# A helical minibinder against a DUF177 domain-containing protein

The starting design is a 63-residue minibinder whose two helices lie against its target, a DUF177 domain-containing protein.

Target sequence: MKDNNIANDYLDNSEIELSRIFYLTSLKASRKVNIDILASEAERKLLSIRCSLISLDYLRALVSVEQISPKEILVTGDIKAKTRQDCVVTLEPFSINIKTSFAQHYLTDSNDLDKETLIKEAYKYDSSEILMGDTIELGELITQYLALAIVPYPRSPAADAHMENYSSGIQNDGPFTKLKTLFKNEKI

Starting binder sequence: MSKKTKRQQRLELIDLRIEVNKLLKSLSAEYKGDKEKMKQVEELYEKFVEIDEVLYKKVMGIN

Modelled complex:
């Protein structure tokens, strides 16, 4: 299947919960631009619906956009969020604060290289994407990394004790209160 | 033909997590107080956590 429409990777503006468009021309005056993004109450309300949170009480991202070579842009960010979530077992609310970092590497489309060569270069880096245009939607990028930093099936500490009472004792630790990779690697 | 972009893979995992979250909550609400049924919900939960780790590693490019 051919992905021939970079616009399919964007929500339209009426559906974007947090929109912060970065124009690449901003890099002409400085190779590196720092941006402090603070979500409004209205934006956080829409994001809480998207991420299945009871509420998103705080969201701030400190983002850096850097031109690291003529065809390479690196976006890094630090995200802090305060959430209230439902436990998937007891259905009781609890609070989780999130602090996470990300790095997204972009290869810019260039008339000097064909598209197949650019795609081949992007596949050499698992986190790389081809940027087809002159903007980056930093708000959507932040939203995706926030959503991935949320523990995927949240359980409160009380739920971990409750599930141990129901289970045969296979679990040693609550999977969502610990690093998933350590817990899953031991289980497999 | 091209495979999915990393952005598309992230979005698919996010959507999967949302749907599984809804399913687990719905089952927990339906079976509240039924110890045998809640044990089945726990088993299902653990299977989704295992699947999620595999998908997350692929999306994030880690081992």

The binder's first helix runs from the target's Glu129, across Gln144 and Leu148, to loops bearing Tyr153 and Val88. Its second helix returns past the target's Arg155 and Tyr153.

All structures here are computed, and every effect on binding comes from calculation rather than measurement. Each trial makes substitutions in the parent sequence, the best binder so far.

## The Tyr153 loop and its surroundings

Trial 1. What do E42D, V59I and G61Y do? Binder Glu42 forms a salt bridge with target Arg155, while Val59 and Gly61 graze target Leu148 and Asp126, respectively.

Result: Predicted binding is weaker. Asp42 keeps the bridge, Tyr61 rests against target Asp126, and the binder shifts. These contacts do not explain the loss.

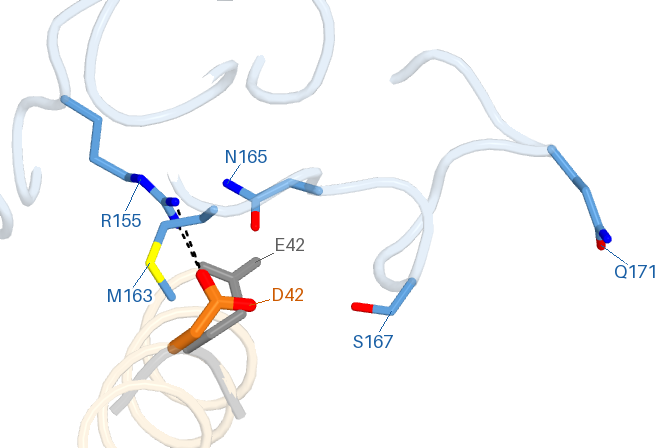
E42D near target Arg155 and Met163, with the old side chain gray, the new one orange and target residues blue. The close-ups each come from a single predicted structure, whose polar contacts are dashed; the description keeps to bonds found in a majority of the models.

Trial 2. How do S2A, K3N and L24G fare? Binder Ser2 brushes target Tyr123, Lys3 hydrogen-bonds to it through the backbone, and Leu24 lies against target Val88 and Tyr153.

Result: Predicted binding is about the same, so the parent sequence stays. Most of those contacts fade, but binder Asn21 gains a hydrogen bond to the backbone of target Pro152, which may compensate.

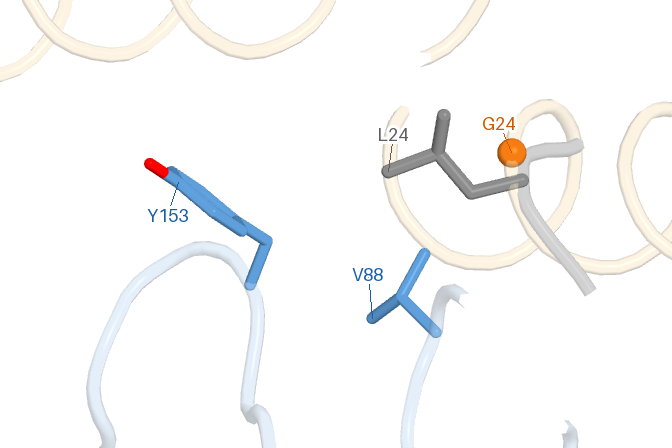
L24G beside target Val88 and Tyr153.

Trial 3. What follows from L11I, E42K and Y45W? Binder Leu11 touches target Gln144, Glu42 pairs with target Arg155, and Tyr45 contacts target Val88, Tyr153, Arg155 and Phe176.

Result: Predicted binding hardly changes, and the substitutions are dropped. Ile11 keeps its contact, Lys42 meets target Met163, and Trp45 hydrogen-bonds to the backbone of target Tyr153, perhaps offsetting the lost salt bridge.

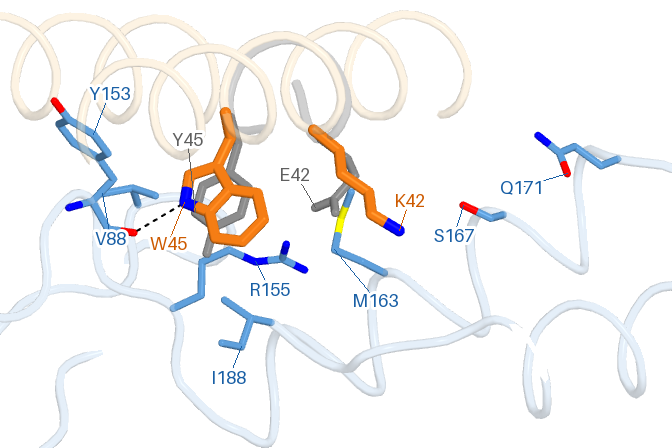
Y45W and E42K with target Tyr153, Arg155 and Met163.

Trial 4. What about F48L, V54M and Y56R? Binder Phe48 leans on target Tyr153, Val54 has no steady partner, and Tyr56 skims target Leu148.

Result: The design is predicted to bind worse. Leu48 scarcely reaches target Tyr153, and binder Asp52 loses its hydrogen bond to that residue. A looser fit around the ring may be responsible.

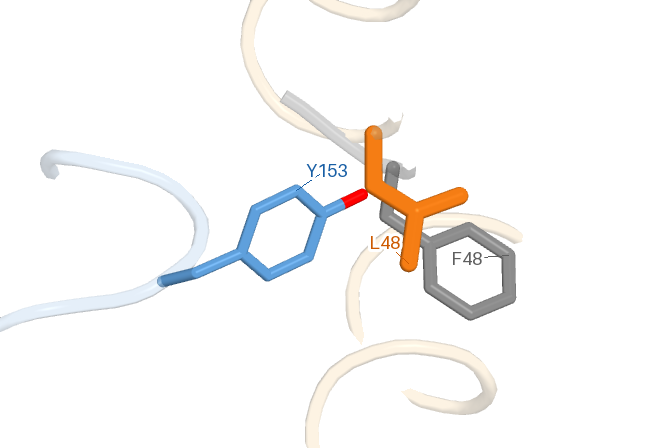
F48L beside target Tyr153.

## The Val88 loop and the Glu129 strand

Trial 5. How do S28W, K35Y and Y45D affect the interface? Binder Ser28 hydrogen-bonds to the backbone of target Val88, Lys35 touches target Tyr166, and Tyr45 lies against the target's Tyr153 loop.

Result: Predicted binding is roughly level, leaving the parent sequence in place. Trp28 covers target Val88, Val89 and Met163, Tyr35 meets target Ser167, and Asp45 pairs with target Arg155. These gains may balance the loss of the Tyr45 ring.

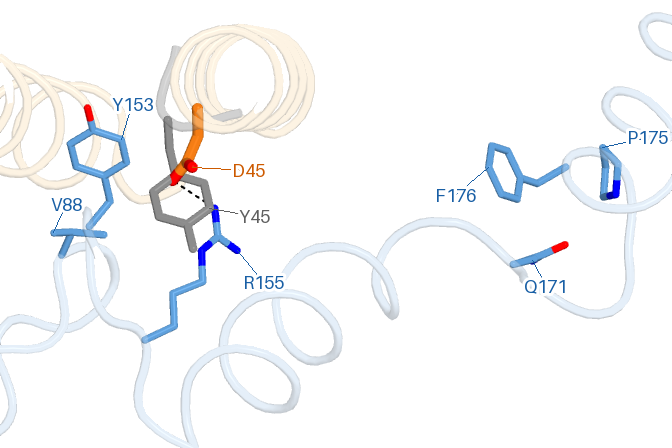
Y45D with target Val88, Tyr153, Arg155 and Phe176.

Trial 6. What happens with R7S, S28N and K32M? Binder Arg7 forms a salt bridge with target Asp9 and a backbone hydrogen bond to target Glu129. Ser28 bonds to target Val88, and Lys32 has no lasting contact.

Result: Predicted binding is stronger, and this becomes the parent sequence. Ser7 keeps the backbone bond and adds a hydrogen bond to target Gln144, while the backbone of binder Lys6 now bonds to target Glu129. Asn28 retains the Val88 bond, and Met32 grazes target Val89 and His162. A small serine may let the helix settle against the strand, though no substitution is tested alone.

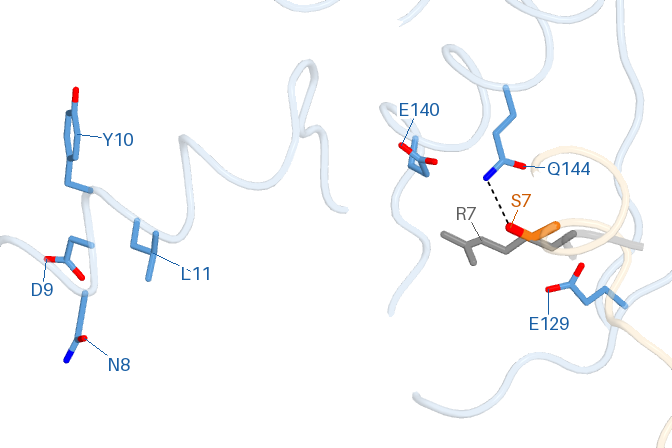
R7S with target Asp9, Glu129 and Gln144.

## The surface around Leu148

Trial 7. What do R17K, E53Q and Y56V do? Binder Arg17 hydrogen-bonds to the backbones of target Leu148 and Ile150. Glu53 touches target Leu182, and Tyr56 lies on target Leu148 and Phe183.

Result: Predicted binding is far weaker. Lys17 preserves the backbone bonds, but it leaves target Pro152 and Tyr153, and Gln53 and Val56 disengage. Lost packing is a plausible cause.

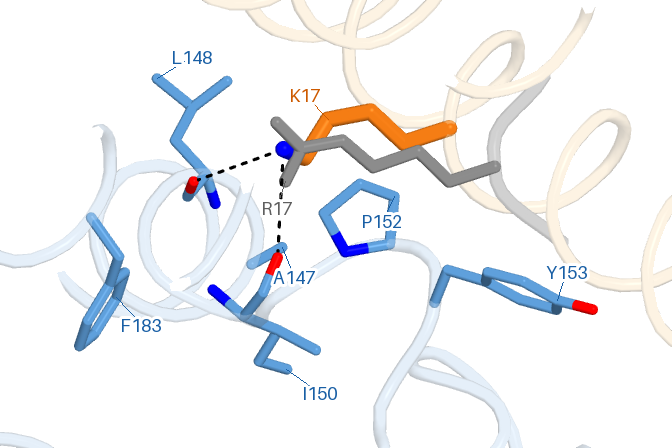
R17K with target Leu148, Ile150 and Pro152.

Trial 8. How do L13E, M38Q and Y45D fare? Binder Leu13 contacts target Leu148, Met38 contacts target Met163, and Tyr45 meets target Tyr153, Arg155 and Phe176.

Result: The set is predicted to impair binding greatly. Glu13 puts a charge against nonpolar target Leu148, Gln38 loses contact, and Asp45 pairs with target Lys178. Since trial 5 tolerates Y45D, the accompanying substitutions or the different parent sequence probably matter.

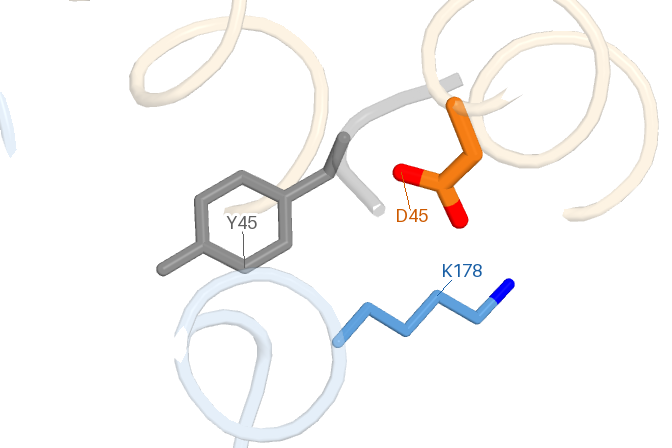
Y45D with target Lys178, the old binder overlaid on the new pose.

Trial 9. What comes of K3R, R17Y and E42D? Binder Lys3 brushes target Tyr123, Arg17 bonds to the target backbone, and Glu42 pairs with target Arg155.

Result: This variant is predicted to bind worse. Arg3 hydrogen-bonds to target Tyr123 and Asp42 keeps the bridge. Tyr17 rests on target Leu148 and Pro152 without arginine's backbone bonds, a likely cost.

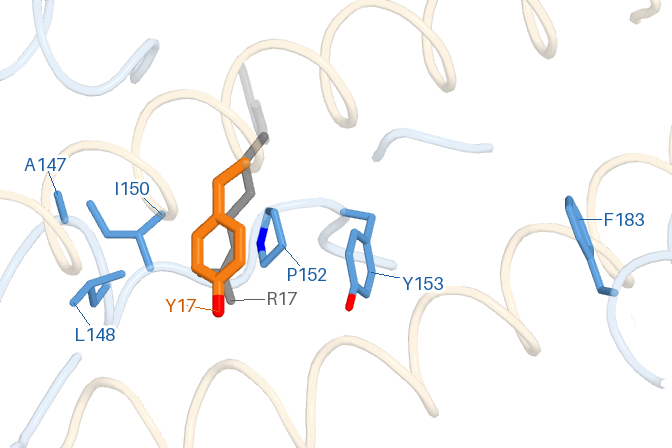
R17Y with target Leu148, Ile150 and Pro152.

## The binder's N-terminus and first helix

Trial 10. What is the effect of S2T, S7K and K39E? Binder Ser7 bonds to target Glu129 and Gln144, while Ser2 and Lys39 lack steady partners.

Result: Predicted binding weakens. Lys7 lies against target Glu129 without serine's hydrogen bonds, and binder Lys6 loses its bonds to target Asp126 and Glu129. This suggests that long side chains fit position 7 less well.

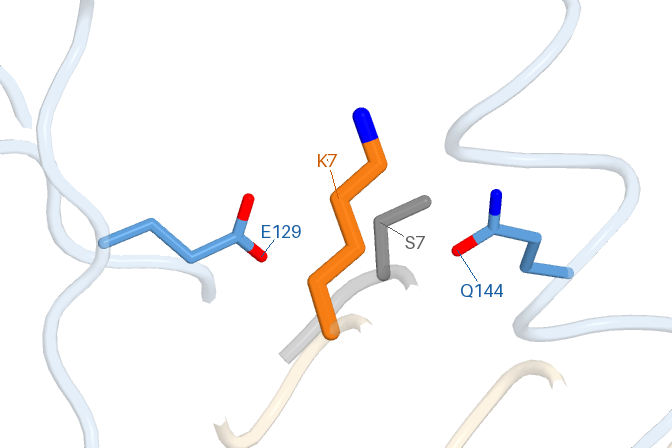
S7K with target Glu129 and Gln144.

Trial 11. How about S2W, T5E and N28L? Binder Ser2 is free, Thr5 touches target Glu129, and Asn28 bonds to the backbone of target Val88.

Result: Together they are predicted to impair binding. Trp2 reaches target Ile119, but Glu5 sits near the negative charge of target Glu129, and Leu28 contacts target Val88 without the hydrogen bond. Repulsion and the missing bond may both contribute.

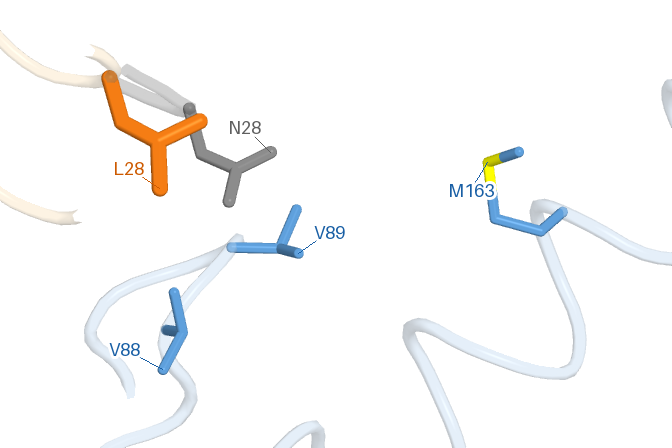
N28L with target Val88, Val89 and Met163.

Trial 12. What do K3R, L16T and V20N bring? Binder Lys3 grazes target Tyr123, Leu16 has no steady contact, and Val20 sits against target Tyr153.

Result: The design is predicted to bind better and becomes the parent sequence. Arg3 rests on target Tyr123. Thr16 brushes target Tyr153, and Asn20 hydrogen-bonds to it as binder Asp52 lets go. Binder Asn21 also bonds to the backbone of target Pro152. An amide may suit the partly polar tyrosine, but its share of the gain is not isolated.

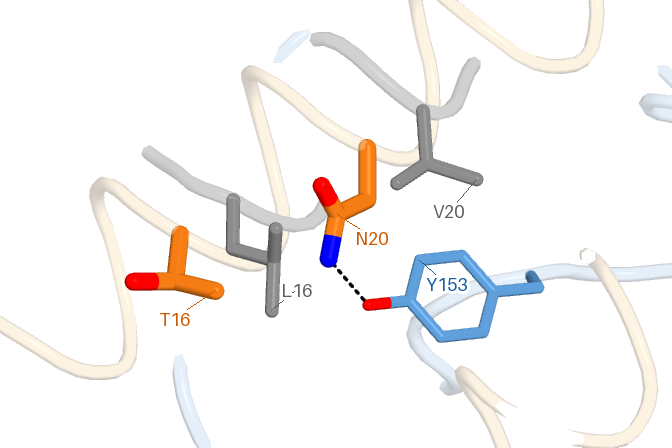
V20N and L16T beside target Tyr153.

## The second helix and the central loop

Trial 13. What happens with Q8L, E43Q and D52L? Binder Gln8 and Glu43 have no steady partners, and Asp52 touches target Pro152.

Result: Predicted binding is much weaker. Leu8 and Gln43 remain unengaged, while Leu52 moves onto target Tyr153. The contacts offer no clear reason for so large a drop.

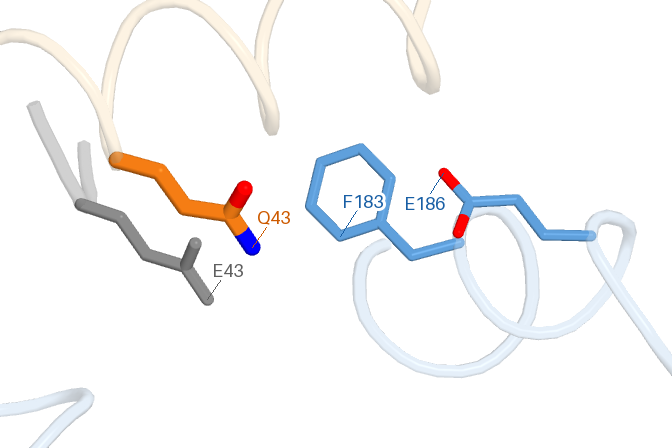
E43Q with target Phe183 and Glu186.

Trial 14. How do K35R, E42Y and Y45F fare? Binder Lys35 is free, Glu42 pairs with target Arg155, and Tyr45 contacts target Tyr153 and Arg155.

Result: This design is predicted to bind far worse. Arg35 reaches target Tyr166, Tyr42 meets target Val89, His162, Met163 and Tyr166, and Phe45 keeps the ring contacts. The salt bridge disappears, but trial 3 tolerates that, so the cause remains unclear.

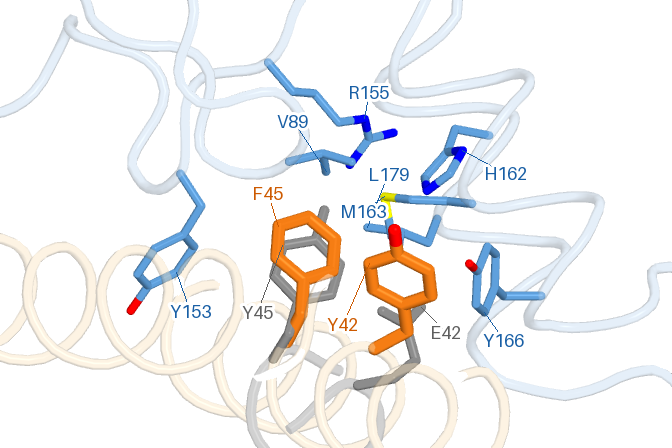
E42Y and Y45F with target Tyr153, Arg155, His162 and Met163.

Trial 15. What follows from R17L, K25S and Y45V? Binder Arg17 bonds to target Leu148 and Ile150, Lys25 forms a salt bridge with target Asp86, and Tyr45 lies on target Tyr153 and Arg155.

Result: The substitutions are predicted to impair binding severely. Leu17 touches only target Pro152, Ser25 loses the bridge, and Val45 falls out of contact. Removing polar anchors and packing together probably accounts for the decline.

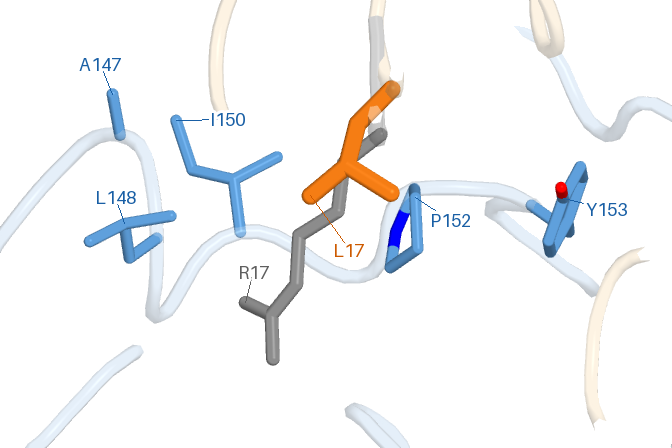
R17L with target Leu148, Ile150 and Pro152.

Trial 16. What do R3E, Y45H and Y56F do? Binder Arg3 contacts target Tyr123, Tyr45 contacts target Tyr153 and Arg155, and Tyr56 contacts target Leu148.

Result: Predicted binding is weaker. His45 and Phe56 keep their partners, but Glu3 leaves target Tyr123. Binder Lys6 and Asn21 lose their bonds to target Glu129 and Pro152, which suggests a less favorable seating.

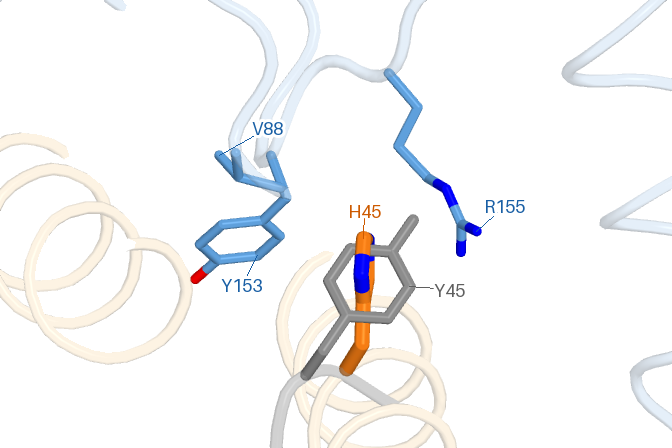
Y45H with target Val88, Tyr153 and Arg155.

## The whole interface

The best design comes from trial 12 and carries K3R, R7S, L16T, V20N, S28N and K32M. It is predicted to bind far better than the start, with a confidently modelled interface.

Final binder sequence: MSRKTKSQQRLELIDTRIENNKLLKSLNAEYMGDKEKMKQVEELYEKFVEIDEVLYKKVMGIN

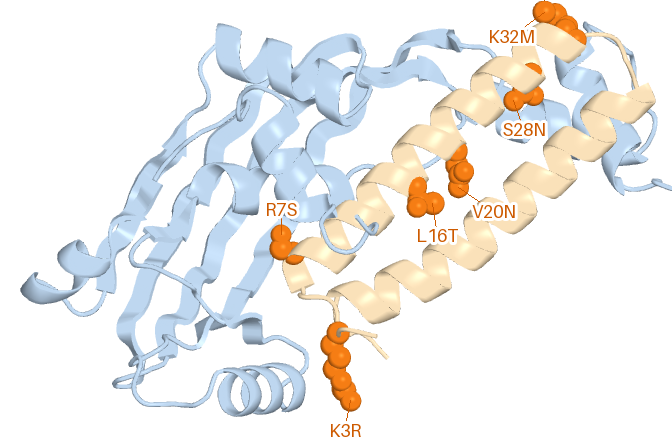
The final complex, with the target pale blue, the binder pale orange and side chains that differ from the start as orange spheres.

Because substitutions come in groups, preferences at single positions are inferences. The predictions favor nonpolar contact with target Leu148, supplied by binder Leu13, Ile14 and Tyr56. Around it they favor hydrogen bonds: a small polar residue at binder position 7 joining Arg10 at target Gln144, arginine at 17 for the target backbone, and asparagines at 20 and 28 for target Tyr153 and Val88. The best model also keeps binder rings at 45 and 48 against target Tyr153, and salt bridges from binder Lys25 and Glu42 to target Asp86 and Arg155, although positions 42 and 45 tolerate change in some combinations.

The predictions disfavor sets that replace binder Arg17, lengthen position 7, or put acidic side chains beside target Leu148 or Glu129. Added nonpolar contact alone is no reliable route to stronger predicted binding.